# Minibinder mutations against a bacterial reactive intermediate/imine deaminase

The binder covered a loop on the deaminase, the helix following it and part of another helix, a surface mixing nonpolar side chains with glutamates and a lysine.

Target sequence: MWSCESPEKPSLTYLQTEEFAKLNRPYSQAVKYGDILYVSGQIGALPNGSIVEGGIEAETVQTMENIKTILEANGSSIEKVIKCTCMLADISEFGAMSGAYVKYFPENKPARSAMEVSLPLGAKVEIECMAALN

Starting binder, 90 residues: GYDPNIDYLSEEGMREAFREIKARLGELFSSKRSFYAFFLSNHMVNAARQAGLPYSREDARAFKIDELDLSDEDAYLRAALAHVREKYGR

The predicted pose of the binder on its target:
């Protein structure tokens, strides 16, 4: 007779820094579920909330830096990103966005979707990522 | 990263901030021009705001970056600092 242990249910943790929690947003900064970290969509905002100047390239760099910060604070890294969804205010800027974006993934590139949507605060780009833990 | 013990509006502080940010982000930009404009409009403006100085993004956009030899990083930094100080700096 086979003996089969039931899998333990995946851990579930809703994550934010103390600074983020003070903003009382209707979402978490990230969510850990099992071995996957789900990062809320980031825009190219500085800590003071303002979007960087410099156009799509600068906003992409700052967006990716914001994602890296959240990943590194929560047990992951840019090298462990498995999926990104790239949302653009103007799809004609996809090539320039992709040019800055790809420099974050010199070896293995995550799965990616890209699309044109209306974005908050006049942002040119928003990117959400999922990453492996461990 | 912001270091509250550094006067980012002094010559020494600005050069240190530039060096650190360039090491992290400089190669992610397609050109020196785009990185230099990014540094002034975002990092120097933020430092001025934190210090209570009225140097703004409008002031940074008025900086005549295209009149500089951008292969000379020191010339950029001298001109950028002078521009900030002429308006509202130390």

All structures and binding changes here were computed by a model, and none was measured. Each design was built on the baseline, the best binder up to that point, and its mutations were carried forward only where stated. Mutated residues belong to the binder, and their contact partners to the target.

## Methionine in place of Leu25, isoleucine in place of Phe29, threonine in place of Ser34

Leu25 lay against target Glu65, loop residue Phe29 covered Glu57, Ala58 and Val61, and Ser34 hydrogen-bonded to Glu57. With these mutations, predicted affinity fell sharply. No reliable pose emerged, perhaps because isoleucine could not replace a flat ring.

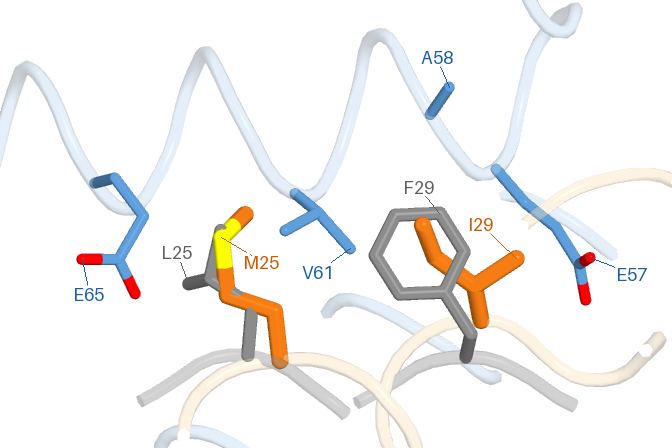
Isoleucine in place of Phe29 and methionine in place of Leu25 (old gray, new orange), with target Glu57, Ala58, Val61 and Glu65 (blue). Here and below, any dashes link polar atoms that lie close in one sampled model; the text counts only contacts that most of the models share.

## Leucine in place of Glu20, histidine in place of Asn42, serine in place of Pro54

Only Asn42, in helix 2, had steady contacts, touching target Val52 and hydrogen-bonding to the Glu53 backbone. The binder bearing these mutations outperformed the baseline in the prediction and replaced it. His42 rested against Leu46, and binder Phe38 gained a backbone hydrogen bond with Glu53. A better seat on the target loop may explain the gain, though no mutation was isolated.

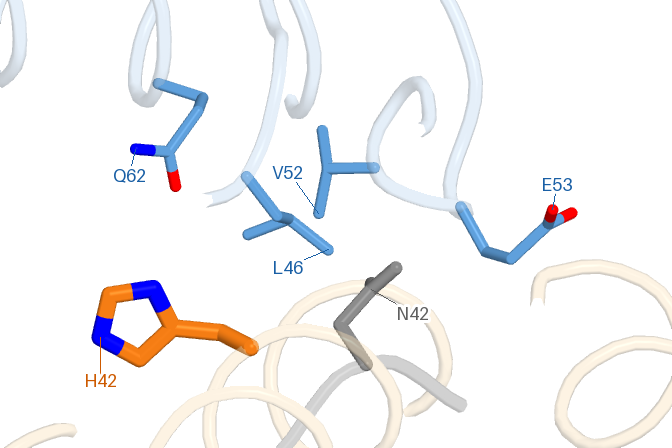
Histidine in place of Asn42, with target Leu46, Val52, Glu53 and Gln62.

## Leucine in place of Arg24, isoleucine in place of Leu25, glutamate in place of Leu28

In helix 1, Arg24 formed a salt bridge with target Glu65, Leu25 grazed the surface, and Leu28 nestled against Val61, Lys103 and Tyr104. So modified, the binder was predicted to fall far below the baseline. Its placement was uncertain, possibly because glutamate put charge on a largely nonpolar patch.

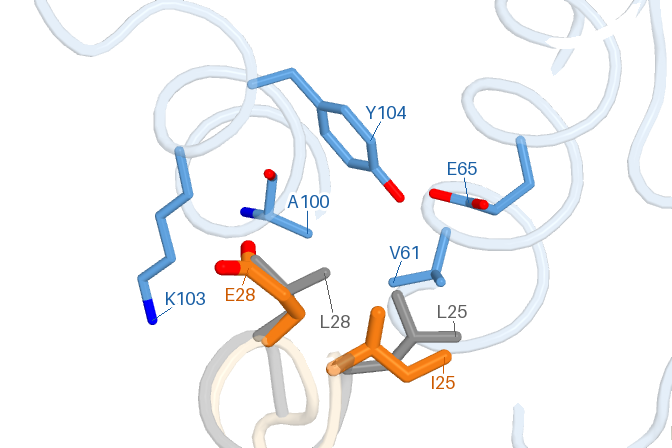
Glutamate in place of Leu28 and isoleucine in place of Leu25, overlaid on the earlier pose near target Val61, Lys103 and Tyr104.

## Aspartate in place of Phe38, tryptophan in place of Tyr55, lysine in place of Arg57

Phe38 covered target Val52, Ala58 and Val61, Tyr55 made a backbone hydrogen bond with Asn48, and Arg57 engaged Ile51 and Glu53. This variant was expected to bind far less tightly. It found no convincing pose; aspartate probably suited neither the nonpolar patch nor the surrounding glutamates.

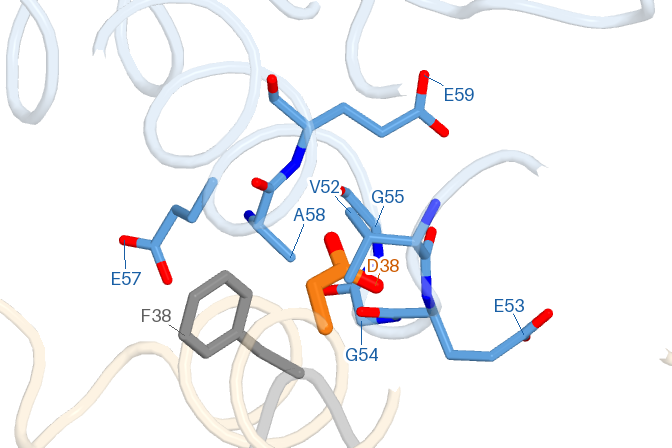
Aspartate in place of Phe38, overlaid on the earlier pose near target Val52, Glu53 and Ala58.

## Asparagine in place of Leu25, aspartate in place of Asn46, glutamate in place of Arg49

Leu25 brushed target Val61, Glu65 and Tyr104, Asn46 brushed Pro47, and Arg49 paired with Glu19. Predicted affinity dropped steeply, and no dependable pose remained. Reversing the charge facing Glu19 may have contributed.

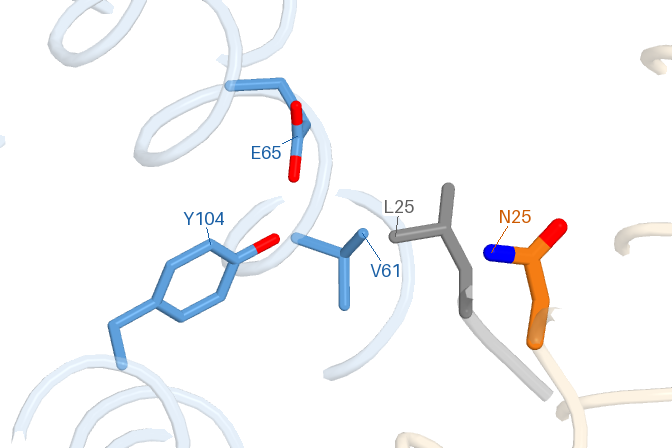
Asparagine in place of Leu25, with target Val61, Glu65 and Tyr104.

## Phenylalanine in place of Leu28, asparagine in place of Ser34

Leu28 sat against target Val61, Lys103 and Tyr104, while Ser34 touched Gly54 and hydrogen-bonded to Glu57. The binder bearing both mutations beat the baseline in the model and took its place. Phe28 kept the same partners and Asn34 kept the hydrogen bond, so the contacts did not explain the gain.

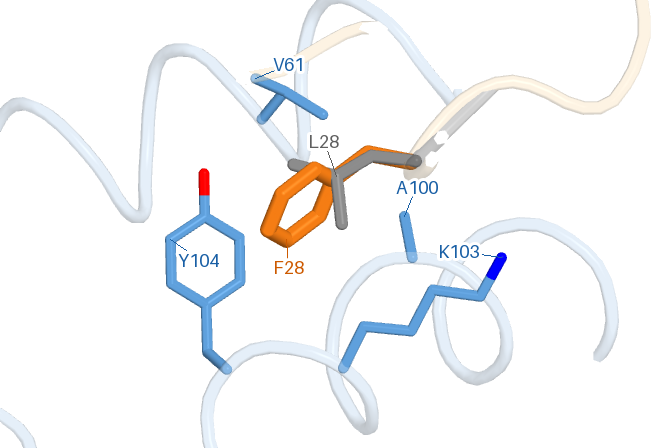
Phenylalanine in place of Leu28, with target Val61, Lys103 and Tyr104.

## Tyrosine in place of Arg24, asparagine in place of His42, lysine in place of Arg49

The arginines paired with target Glu65 and Glu19, and His42 touched Leu46 and hydrogen-bonded to Gln62. Carrying these mutations, the binder trailed far behind the baseline in predicted binding. Tyr24 hydrogen-bonded to Glu65, Asn42 returned to Val52 and Glu53, and Lys49 lost steady contact. The pose shifted and binder Phe38 lost its backbone bond, suggesting a poorer fit to the loop.

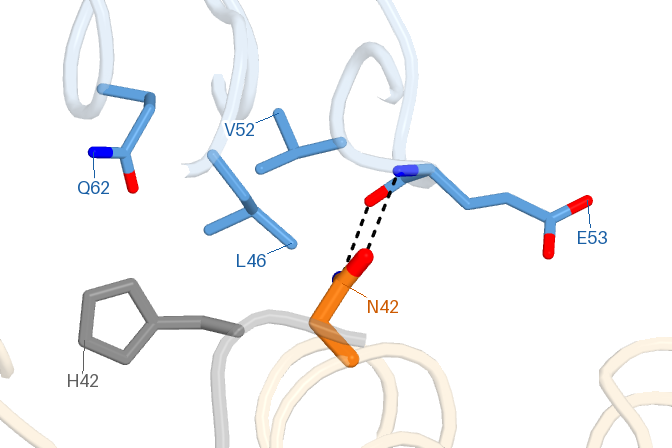
Asparagine in place of His42, with target Leu46, Val52, Glu53 and Gln62.

## Valine in place of Arg24, arginine in place of Phe29, threonine in place of Ser41

Arg24 paired with target Glu65, Phe29 covered Glu57, Ala58 and Val61, and Ser41 hydrogen-bonded to the Glu53 backbone. The variant was expected to bind much more weakly. It could not be placed reliably, perhaps because arginine substituted poorly for nonpolar packing.

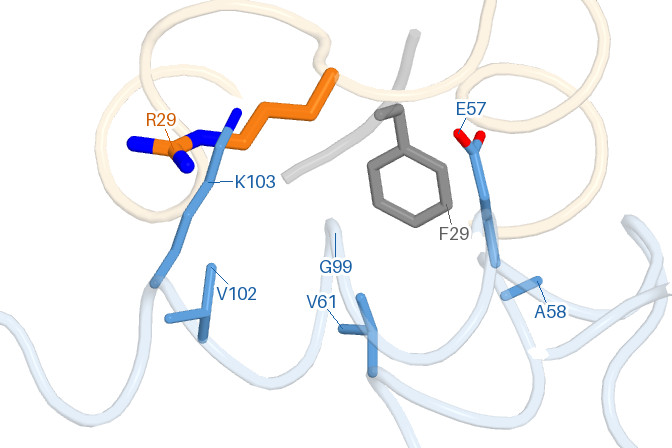
Arginine in place of Phe29, overlaid on the earlier pose near target Glu57, Ala58 and Val61.

## Isoleucine in place of Leu25, tyrosine in place of Phe29

Leu25 touched target Val61 and Glu65, beside the patch under Phe29. These mutations lowered predicted affinity. Tyr29 kept the ring's partners, but Ile25 made only glancing contact, and binder Glu27 lost its backbone bond to Lys103. Helix 1 may have sat less snugly.

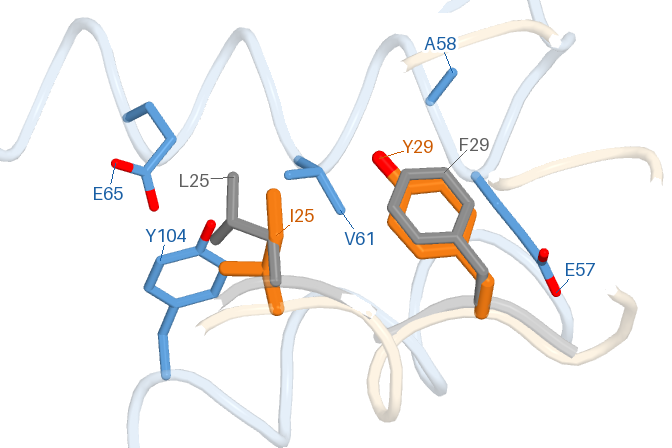
Tyrosine in place of Phe29 and isoleucine in place of Leu25, with target Glu57, Ala58, Val61 and Glu65.

## Glutamine in place of Arg33, tryptophan in place of Phe38

Arg33 had no steady partner, whereas Phe38 lay on target Val52, Ala58 and Val61. The binder bearing this pair did far worse than the baseline in the prediction. No trustworthy pose resulted, and tryptophan may have been too bulky.

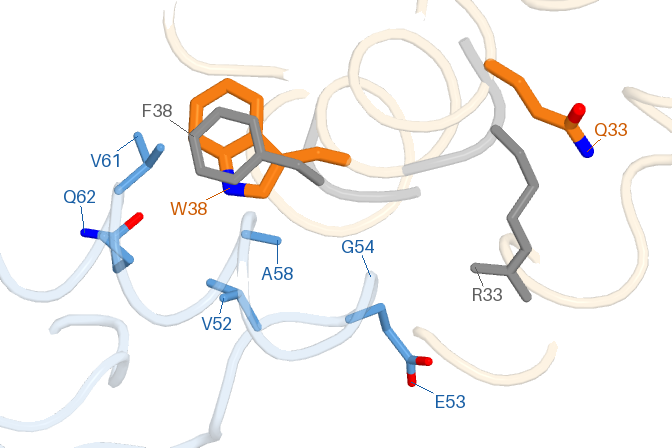
Tryptophan in place of Phe38 and glutamine in place of Arg33, with target Val52, Ala58 and Val61.

## Leucine in place of Arg24, tryptophan in place of Phe28, threonine in place of Ser30

Arg24 paired with target Glu65, Phe28 contacted Val61, Lys103 and Tyr104, and Ser30 hydrogen-bonded to Glu57. So modified, the binder fell well short of the baseline in modelled binding. The pose was unresolved, possibly through crowding by the larger ring or threonine's methyl group.

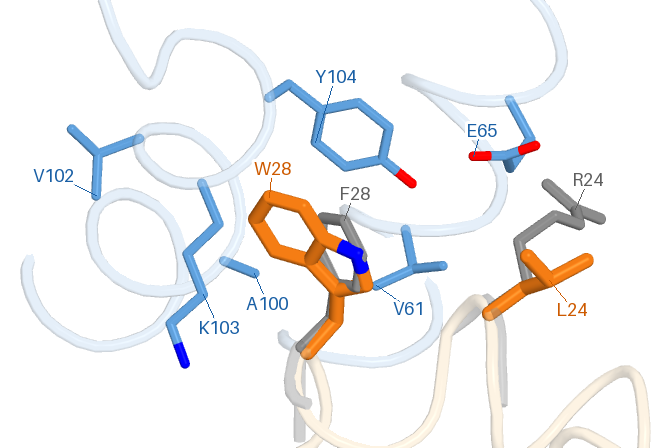
Tryptophan in place of Phe28 and leucine in place of Arg24, overlaid on the earlier pose near target Val61, Glu65 and Tyr104.

## Phenylalanine in place of Arg24, glycine in place of Asn34

Arg24 paired with target Glu65 but lay near the like-charged Lys68, and Asn34 hydrogen-bonded to Glu57. This variant was expected to bind about as well as the baseline. Phe24 had no steady partner and Gly34 merely skimmed Gly54, suggesting that neither polar contact was essential.

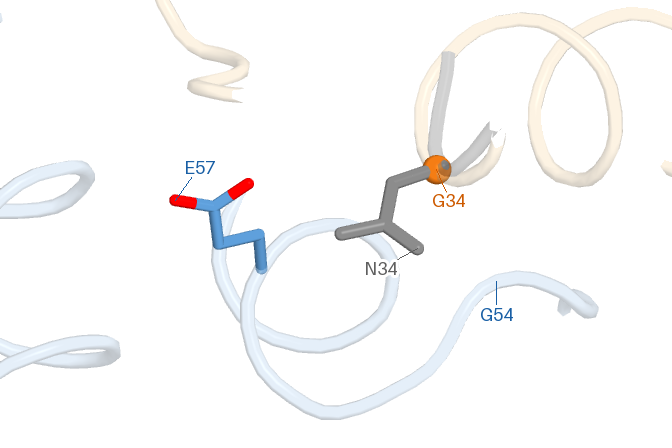
Glycine in place of Asn34, with target Gly54 and Glu57.

## Glutamine in place of Phe29, isoleucine in place of Ala37, threonine in place of Val45

Phe29 covered target Glu57, Ala58 and Val61, Ala37 touched Glu53, and Val45 touched Leu46 and Asn48. Predicted affinity fell heavily, leaving no credible pose. Making nonpolar contacts polar was a plausible cause.

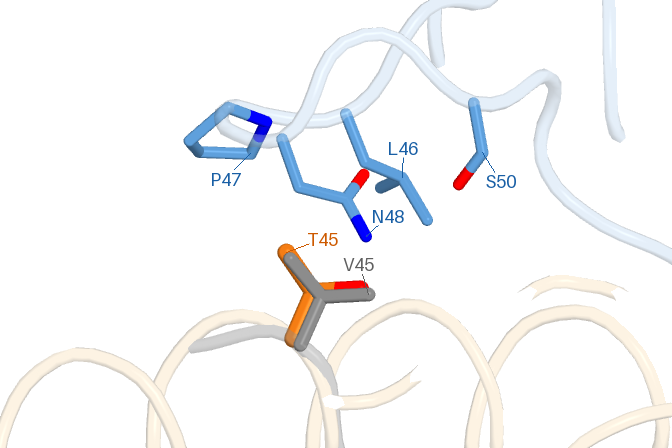
Threonine in place of Val45, overlaid on the earlier pose near target Leu46 and Asn48.

## Arginine in place of Glu27, leucine in place of Phe28

Glu27 made a backbone hydrogen bond with target Lys103, and Phe28 contacted Val61, Lys103 and Tyr104. The binder bearing these mutations far outperformed the baseline in the prediction and succeeded it. Both positions kept their partners, while binder Ser31 gained a backbone bond with Glu57 and Phe38 reached Gln62. Arginine might have complemented the target's acidic surface, but it formed no salt bridge and was not tested alone.

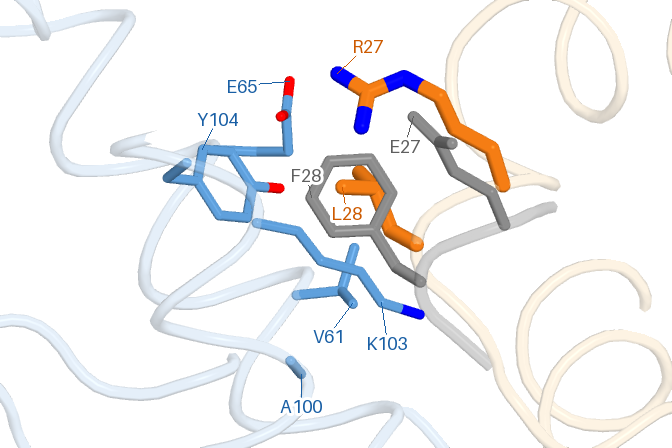
Leucine in place of Phe28 and arginine in place of Glu27, with target Val61, Lys103 and Tyr104.

## Glutamine in place of Phe38, asparagine in place of Arg61

Phe38 spanned target Val52, Ala58, Val61 and Gln62, and Arg61, in helix 3, formed a salt bridge with Glu53. Carrying this pair, the binder was predicted to bind far worse. Gln38 hydrogen-bonded to Gln62 but left Val61, and Asn61 hydrogen-bonded to Glu53. These bonds apparently could not repay the lost ring and charge.

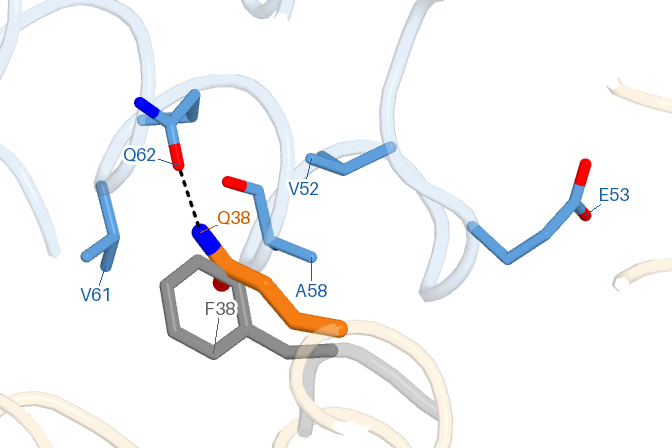
Glutamine in place of Phe38, with target Val52, Ala58, Val61 and Gln62.

## Phenylalanine in place of Ala37, lysine in place of Arg61

Both original residues touched target Glu53, Arg61 through a salt bridge. The variant was expected to match the baseline. Phe37 also reached Gly54, and Lys61 kept contact without the bridge. Either both mutations mattered little or they offset each other.

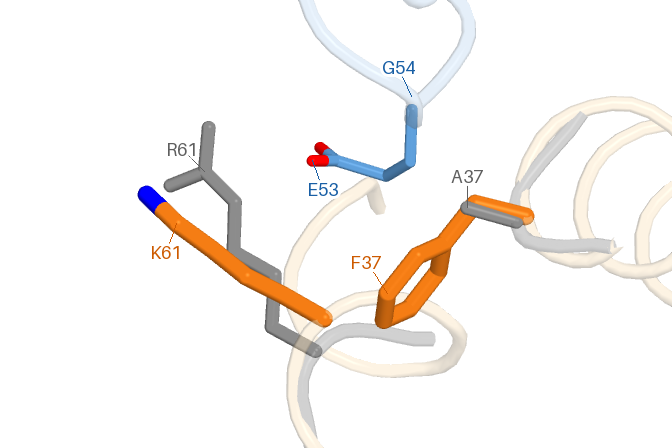
Phenylalanine in place of Ala37 and lysine in place of Arg61, with target Glu53 and Gly54.

## Leucine in place of Arg27, proline in place of Phe29

Arg27 made a backbone bond with target Lys103, and Phe29 covered Glu57, Ala58 and Val61. Predicted affinity dropped greatly, with no settled pose. Proline removed the aromatic surface and may have distorted the binder's loop.

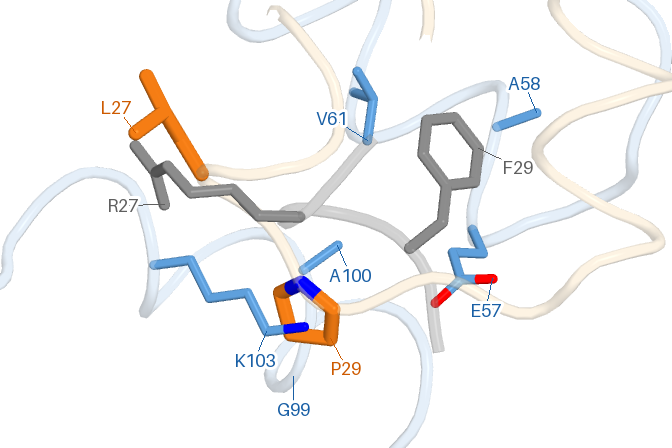
Proline in place of Phe29 and leucine in place of Arg27, overlaid on the earlier pose near target Glu57, Val61 and Lys103.

## Alanine in place of Phe29, threonine in place of Ala37

Phe29 lay over target Glu57, Ala58 and Val61, and Ala37 against Glu53. The binder bearing these mutations badly underperformed the baseline in the model. Its position was uncertain, probably because alanine left the ring's site unfilled.

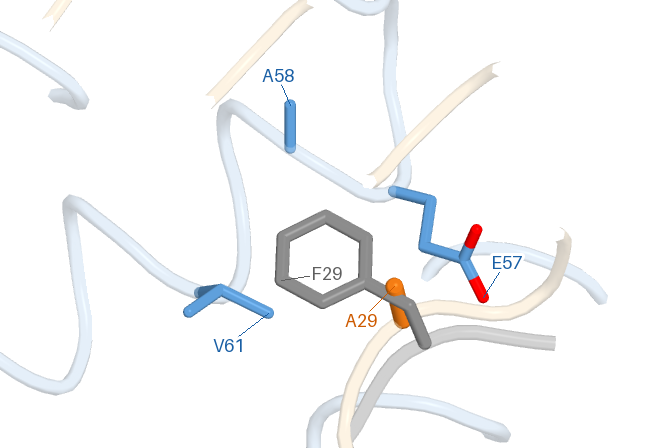
Alanine in place of Phe29, overlaid on the earlier pose near target Glu57, Ala58 and Val61.

## Aspartate in place of Arg27, glutamine in place of Phe38, glutamine in place of Val45

Arg27 bonded through its backbone to target Lys103, Phe38 spanned Val52, Ala58, Val61 and Gln62, and Val45 touched Leu46 and Asn48. So modified, the binder was predicted to lag far behind the baseline. Asp27 kept the backbone bond and Gln45 added a hydrogen bond to Asn48, but Gln38 again left Val61. Lost nonpolar packing likely contributed.

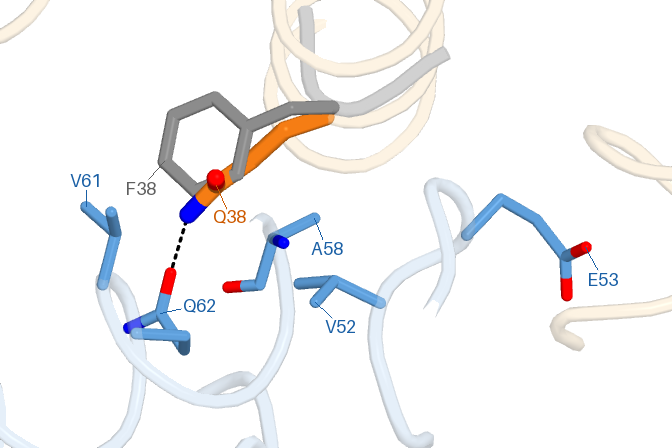
Glutamine in place of Phe38, with target Val52, Ala58, Val61 and Gln62.

## What the target wants from a binder

The best design carried Leu20, Arg27, Asn34, His42 and Ser54, with Leu28 restored. Its modelled interface was confident, and its predicted binding far exceeded that of the start.

Final sequence: GYDPNIDYLSEEGMREAFRLIKARLGRLFSSKRNFYAFFLSHHMVNAARQAGLSYSREDARAFKIDELDLSDEDAYLRAALAHVREKYGR

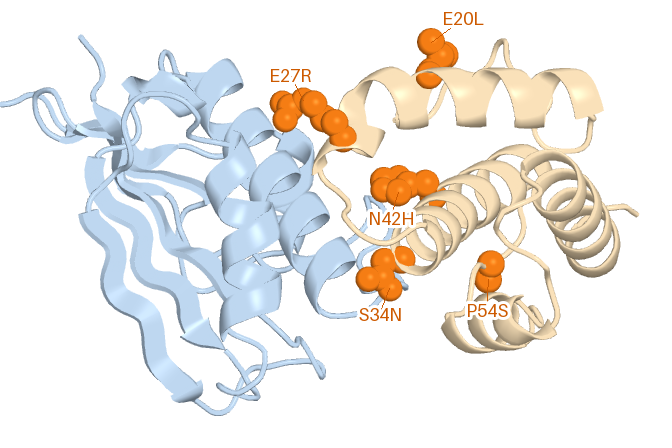
The final complex, with target pale blue, binder pale orange and side chains differing from the start as orange spheres.

The predictions favored a nonpolar core around target Val52, Ala58, Val61 and Tyr104, supplied by phenylalanines at binder positions 29 and 38 and leucine or phenylalanine at 28. Around it, the best design used Leu25 against target Glu65, Ser30 to bond with Glu57, His42 and Val45 against Leu46, and arginines near Glu53. It also had arginine at 27, while binder positions 24, 34, 37 and 61 tolerated some substitution.

Because mutations always came in groups, individual blame remained an inference. Still, the predictions argued against charged, polar or small side chains in the core, against tryptophan at 28 or 38, and against trading nonpolar packing for extra hydrogen bonds.